# Designing a minibinder against CzcC

The target is the cobalt-zinc-cadmium resistance protein CzcC from Acetobacteraceae.

Target sequence: MRRFGDSNETAFVAGASIPLPFYDRNQGGIARAQAEVTRAEAEADRGRSVLVATLVAAEQRLALAWRSADTLRRTALPSAEQAARFATLGYGEGRFSFLEVLDAQRALSDTRAQLVEAIQAFHALRAQVQRLRGDLPAVSPQPVNAPNGSAR

Starting binder sequence: KKEAREALRKFVKVISRFRRFARAVPADGDGSTSADEVEEIIDILEEIAEEMEEAADELREKLR

Folding the sequences together gives this model.
Amino acid sequence: MRRFGDSNETAFVAGASIPLPFYDRNQGGIARAQAEVTRAEAEADRGRSVLVATLVAAEQRLALAWRSADTLRRTALPSAEQAARFATLGYGEGRFSFLEVLDAQRALSDTRAQLVEAIQAFHALRAQVQRLRGDLPAVSPQPVNAPNGSAR
Amino acid sequence: KKEAREALRKFVKVISRFRRFARAVPADGDGSTSADEVEEIIDILEEIAEEMEEAADELREKLR
Repeated sequence: MRRFGDSNETAFVAGASIPLPFYDRNQGGIARAQAEVTRAEAEADRGRSVLVATLVAAEQRLALAWRSADTLRRTALPSAEQAARFATLGYGEGRFSFLEVLDAQRALSDTRAQLVEAIQAFHALRAQVQRLRGDLPAVSPQPVNAPNGSAR
Repeated sequence: KKEAREALRKFVKVISRFRRFARAVPADGDGSTSADEVEEIIDILEEIAEEMEEAADELREKLR
């Protein structure tokens, strides 16, 4: 019931206050000071909200860059390596032309270059996320270890 | 066999398509492409990568 609930508290406040002729001047200054504090608090909240949204967006892009590098490392590169191996084998057995082997080898070389570029992009975005976080105390994105020959 | 040659040519075509989509993923985060658009491109890349794996496996099988 909200209808008259606030009126019960008025009797206590009335017992504590003394009306003085100076109230109008002090109340005007107090109201202006309260409005300035409220505005400053709203501006701080808005600034904090923008920083959080910017960080969340940057972290999402970092995760996407990781997915791209991971796909290249786990699927595209091994597939290109396999195709190059079997194209070379088939050429040695007289089943492929040299041009067909060259196409497979170029595909492997291109996939390797794309993986290097994807790793570089991930690190650039990771640095951007870390800069936006400032001096965060405990939690950071998991670092991406560079893939090496053990990935095949 | 001619089936092995076709499998190799299919693989080369699939990797050319993969290369084009992989280059579309923004590397520097300049903000010209939204995260939703980047995610869609990466979903397509994952599908094409599965096609690459299938084509490479088909090449292996056709050489037997």

Every structure and binding outcome described here is computed, not measured.

## A4->V/E46->L/E53->A/L63->M

If we introduce A4->V/E46->L/E53->A/L63->M into the starting binder, we see much looser predicted binding. Originally, A4 and L63 both rest on target F96, E46 pairs with target R67, and E53 only grazes the target. The variant cannot be placed reliably, so its contacts offer no explanation, and the starting binder remains the running best.

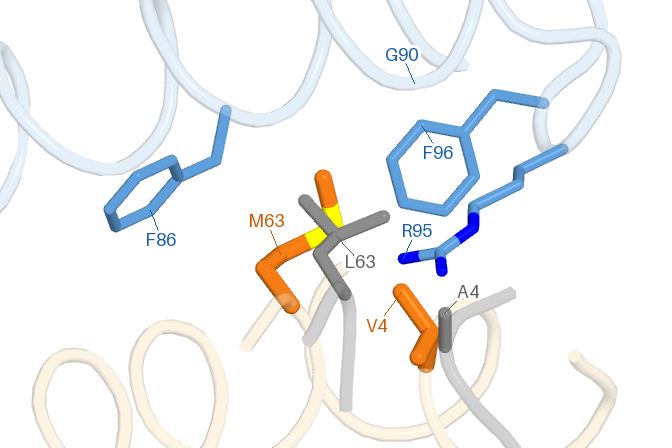
L63->M and A4->V near target F86, R95 and F96, with old side chains gray, new ones orange and target residues blue. Here and below, any dashes link polar atoms that lie close in one sampled model; a bond that most other predictions lack is treated as absent in the text.

## A4->E/A27->F/G31->A/T33->W

The complex with A4->E/A27->F/G31->A/T33->W is likely looser than with the running best. E4 gains a salt bridge to target R95, while F27 and W33 lay rings against target L64 and nearby residues. Elsewhere, binder F18 and V38 lose some packing, which may offset these gains.

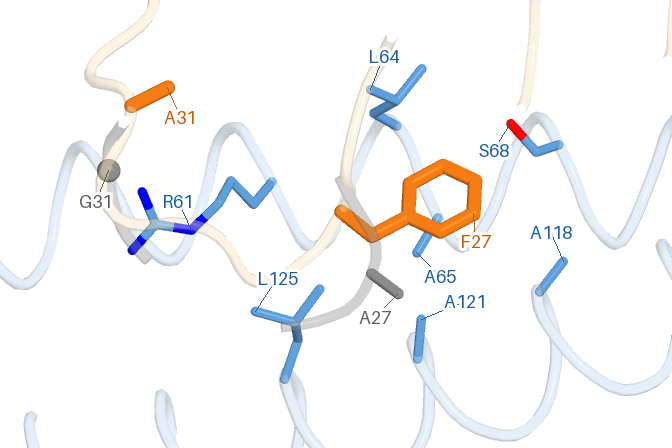
A27->F and G31->A beside target R61, L64, S68 and A121.

## E53->K

The E53->K change seems to help predicted binding. The glutamate in the binder's second helix only brushes target T75 and S79, whereas the lysine makes a backbone hydrogen bond with S79. Its longer side chain may suit this uncharged patch better. This variant becomes the running best.

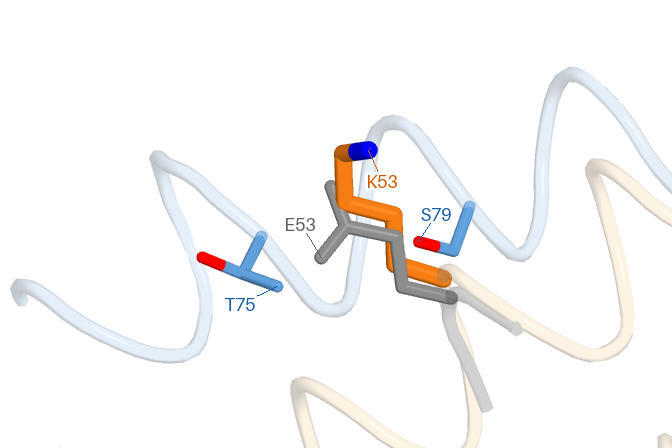
E53->K next to target T75 and S79.

## M52->I/R60->K

With M52->I/R60->K, we can expect much looser binding. Both positions keep their partners, target A76 and F86 respectively. However, binder D43 loses its salt bridge to target R67, and binder K53 and A56 lose contacts with target S79 and Q82.

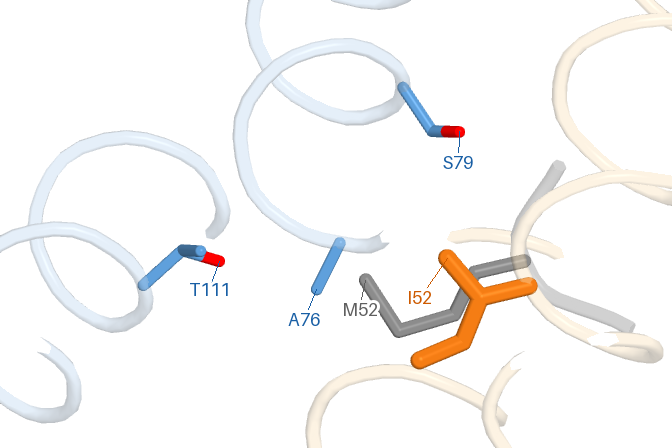
M52->I near target A76, S79 and T111.

## M52->I

The binder bearing only M52->I likely forms a much looser complex than the running best, so this mutation suffices without R60->K. Isoleucine still touches target A76, but binder D43, K53 and A56 again lose contacts. Isoleucine branches close to the backbone, and may seat the helix less well than flexible methionine.

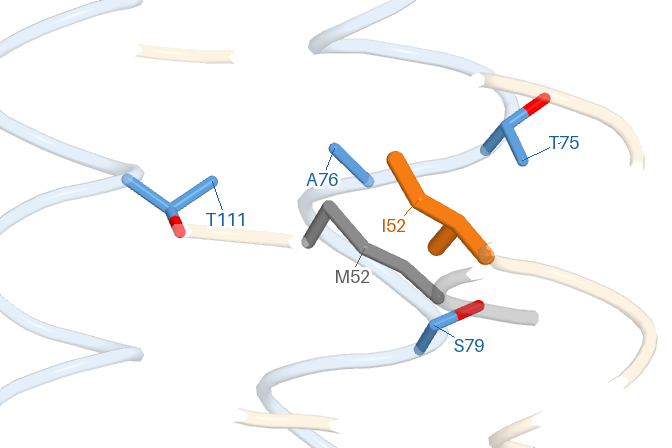
M52->I among target T75, A76 and S79.

## F11->W/I42->V

The F11->W/I42->V change seems to hurt in the prediction. W11 keeps the phenylalanine's contacts with target S79, A80 and A83, adds A107, and hydrogen bonds to S79. The shorter V42 lets go of target L64, and binder K53 and A56 lose hydrogen bonds. Either mutation could be responsible.

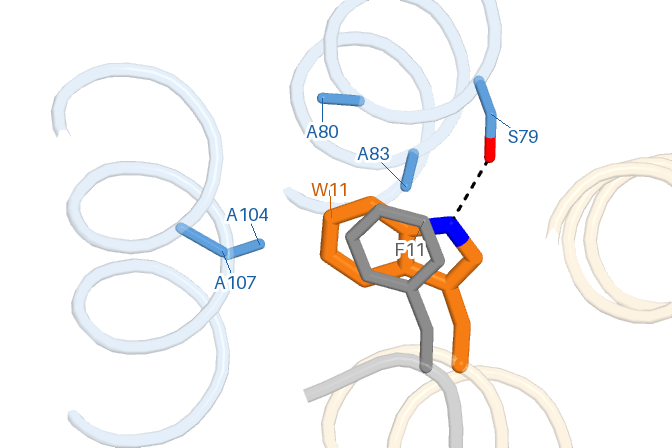
F11->W against target S79, A80, A83 and A107.

## R5->L/V12->A/I42->V/R60->M

If we introduce R5->L/V12->A/I42->V/R60->M, modelled binding becomes far looser. L5 still touches target F96 but cannot form arginine's salt bridge with target E100, and A12 no longer reaches target D103. V42 and M60 retain their partners, making the first helix the likelier source of trouble.

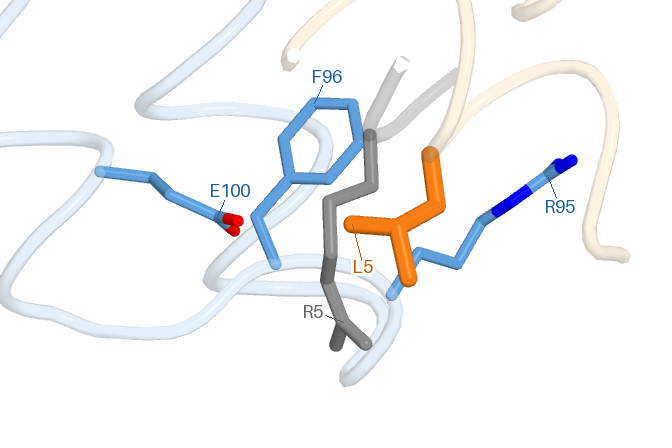
R5->L beside target R95, F96 and E100.

## L8->A

The complex with L8->A is likely far looser than with the running best. Leucine spans target A87, F96 and E100, while alanine reaches only F96. Removing three carbons probably leaves a hollow that new contacts elsewhere cannot make up for.

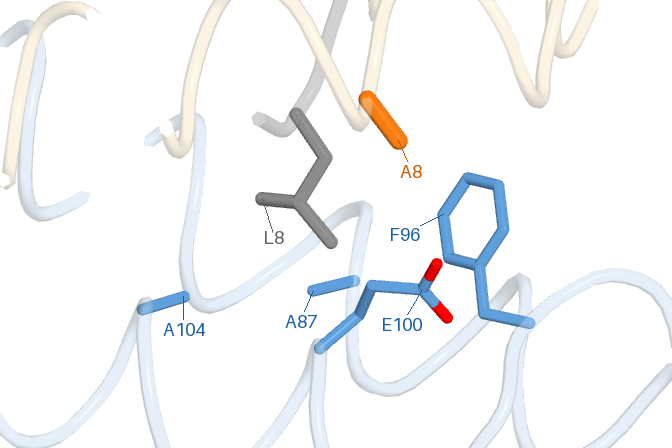
L8->A facing target A87, F96 and E100.

## I41->K

The I41->K change seems to do nothing to predicted binding. Neither side chain makes a lasting target contact in this comparison, which may be why a charge is tolerated. The running best keeps isoleucine.

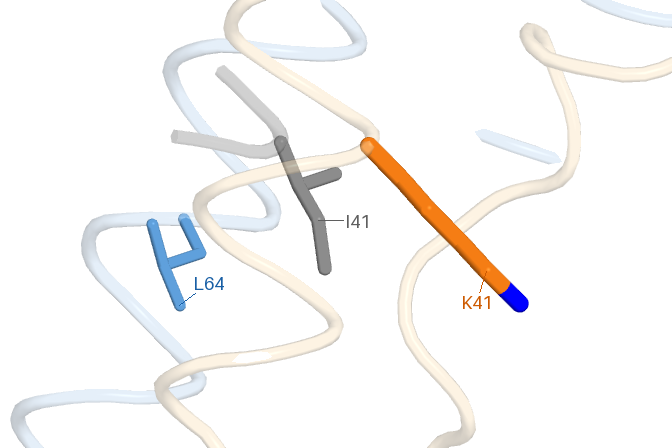
I41->K near target L64.

## F11->H

Introducing F11->H gives looser predicted binding. Phenylalanine covers target S79, A80 and A83, but histidine touches only A83. These small side chains offer a shallow, largely nonpolar surface, which a smaller, more polar ring probably covers poorly.

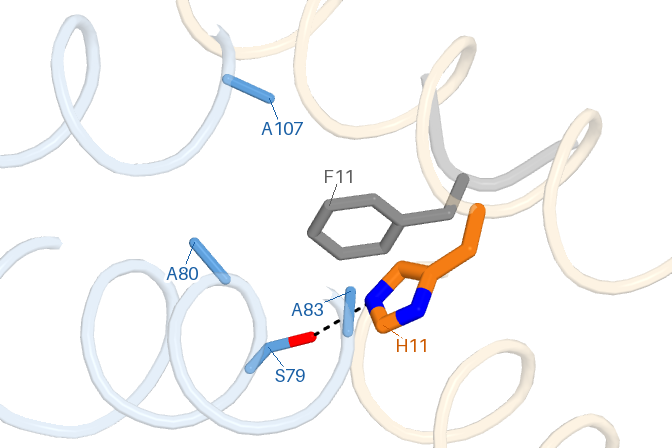
F11->H opposite target S79, A80 and A83.

## S16->R/R19->Q

The binder bearing S16->R/R19->Q likely forms a tighter complex than the running best. S16 has no lasting contact, whereas R16 makes a salt bridge with target D103. Q19 gives up arginine's salt bridge to target D110 but hydrogen bonds with target A107 and Q114. In effect, a positive charge moves one helical turn along an acidic stretch of the target. The two mutations share the credit and enter the running best.

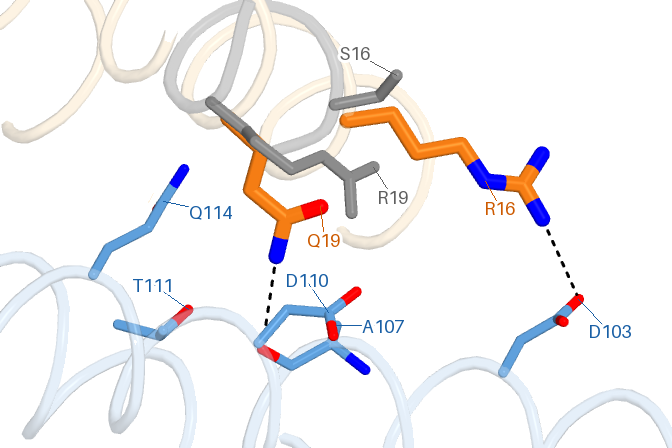
R19->Q and S16->R along target D103, A107, D110 and Q114.

## F11->I/E46->L/A56->F/L59->Q

The F11->I/E46->L/A56->F/L59->Q change seems to hurt badly, and the prediction yields no dependable binding arrangement. In the running best, F11 and L59 both lie against target A83, A56 sits by target S79 and Q82, and E46 pairs with target R67. Reshaping so much of this region may be too disruptive, but no single cause can be identified.

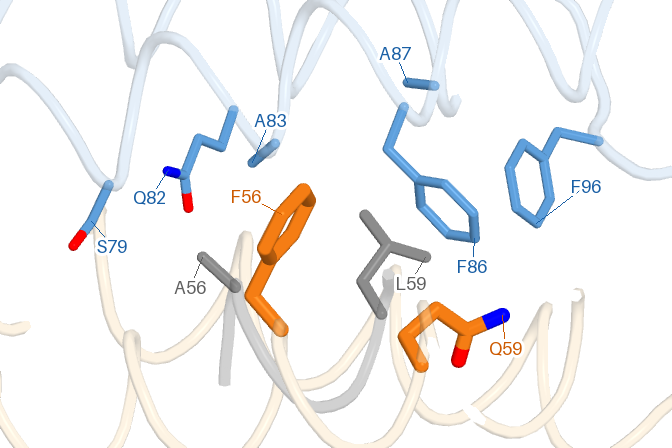
A56->F and L59->Q near target S79, Q82, A83 and F86.

## K1->D/V12->L/A22->I/A56->L

If we introduce K1->D/V12->L/A22->I/A56->L, we see tighter predicted binding. D1 forms a salt bridge with target R95, which the like-charged lysine only skims. The other three mutations enlarge nonpolar side chains: L12 adds target A104, I22 settles against target S68 and Q114, and L56 extends to target A83 and F86. Filling these spaces plausibly outweighs a few contacts lost elsewhere, though the individual contributions are unknown. All four join the running best.

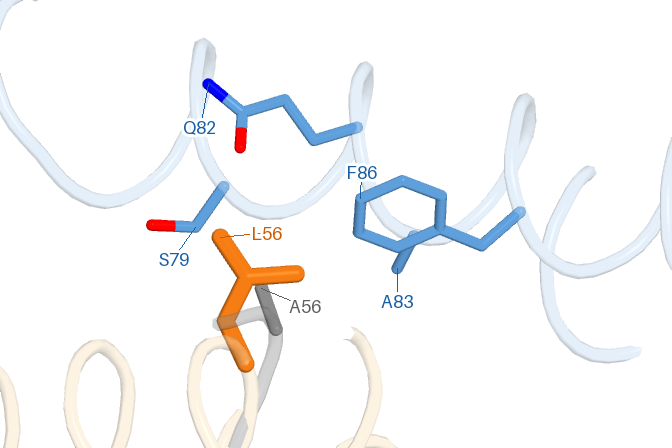
A56->L against target S79, Q82, A83 and F86.

## R5->H/L12->F/L59->G/K62->H

The complex with R5->H/L12->F/L59->G/K62->H is likely much looser than with the running best. H5 trades the salt bridge to target E100 for hydrogen bonds, and H62 loses a backbone hydrogen bond with target R95. F12 gains target A107, but G59 abandons target A83 and F86. Glycine also tends to destabilize helices, making it a strong suspect.

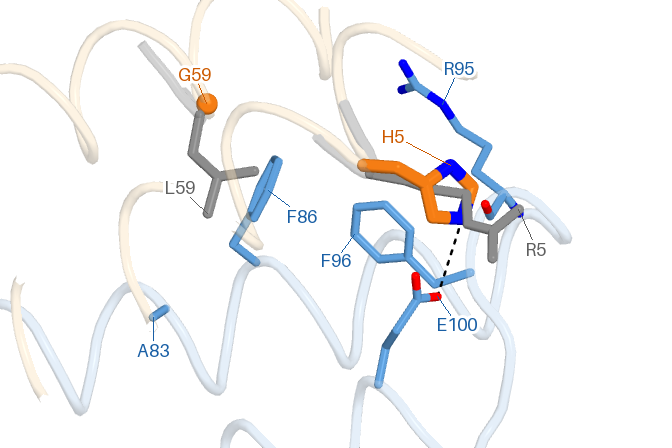
R5->H and L59->G near target A83, F86, F96 and E100.

## L8->V/F11->A/I22->V/R60->F

The L8->V/F11->A/I22->V/R60->F change seems to hurt predicted binding severely. Three interface side chains shrink, and F60 cannot make arginine's side-chain hydrogen bonds, where R60 bonds to target Q82. The variant finds no convincing position on the target, so new contacts cannot be read, although the result fits the earlier sensitivity of binder positions 8 and 11.

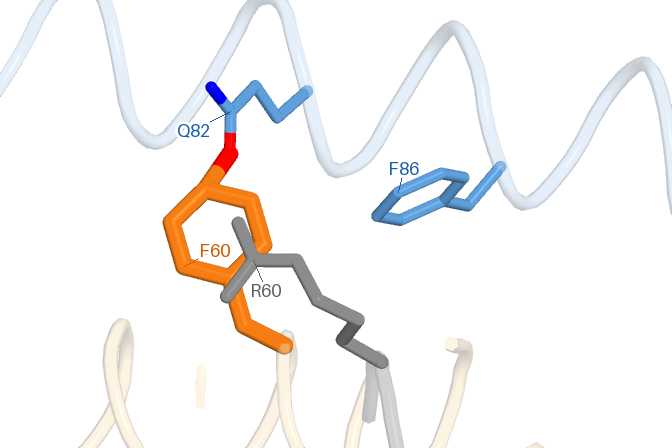
R60->F beside target Q82 and F86.

## F11->L/I22->T/I42->W/K53->Y

With F11->L/I22->T/I42->W/K53->Y, we can expect looser binding. L11, like histidine before it, touches only target A83, and T22 exchanges target S68 and Q114 for L72. W42 stays on target R67, but binder E46 loses its salt bridge there. The new hydrogen bond from Y53 to target T75 apparently does not compensate.

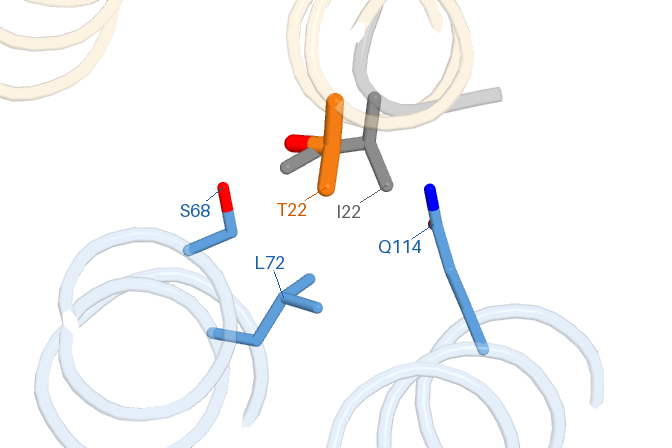
I22->T near target S68, L72 and Q114.

## G29->L/V38->A

The complex with G29->L/V38->A is likely no different from the running best. In the binder's loop, L29 rests on target R61 and L64, where glycine makes little contact, while A38 largely withdraws from target Q60. The effects may cancel or both be small, and neither mutation is kept.

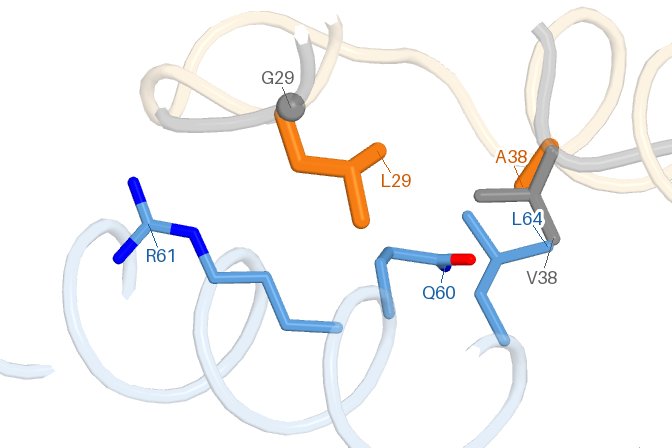
G29->L and V38->A around target Q60, R61 and L64.

## The best design

The best design carries K1->D/V12->L/S16->R/R19->Q/A22->I/E53->K/A56->L. It is predicted to bind far better than the starting binder, with a confidently modelled interface.

Final binder sequence: DKEAREALRKFLKVIRRFQRFIRAVPADGDGSTSADEVEEIIDILEEIAEEMKEALDELREKLR

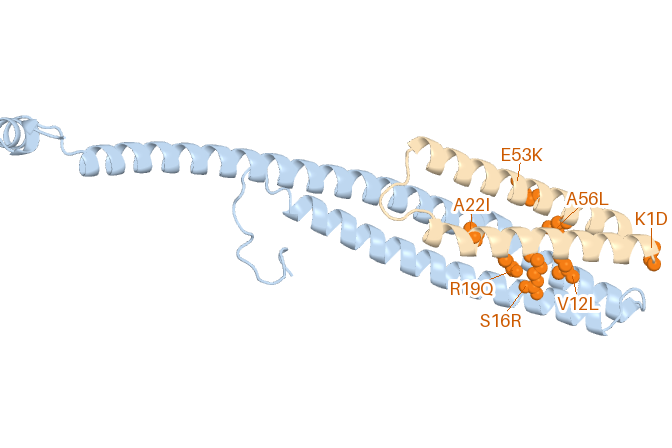
The final complex, with the target pale blue, the binder pale orange and side chains that differ from the start shown as orange spheres.

## What this target wants from a binder

The predictions favor two helices that cover the target's surface from A76 to F96 with well-fitted nonpolar side chains. Single mutations give the clearest evidence, supporting leucine at binder position 8, phenylalanine at 11 and methionine at 52. Binder L56, L59 and L63 continue this packing around target F86, and L12 and I22 extend it along the first helix, although their support comes from combined mutations.

Around this core, the predictions favor complementary charges: binder D1 with target R95, binder R5 and R9 with target E100, and binder E46 with target R67. Binder R16 pairs with target D110 in the final model, having first paired with D103, and Q19 supplies hydrogen bonds nearby. Lysine is preferred to glutamate at binder position 53, where it ends up resting on target T75.

The predictions argue against alanine at binder position 8, histidine at 11 and isoleucine at 52, and less directly against losing R5 or L59. Extra bulk and contacts alone do not ensure better predicted binding, since several variants add them while loosening the fit elsewhere.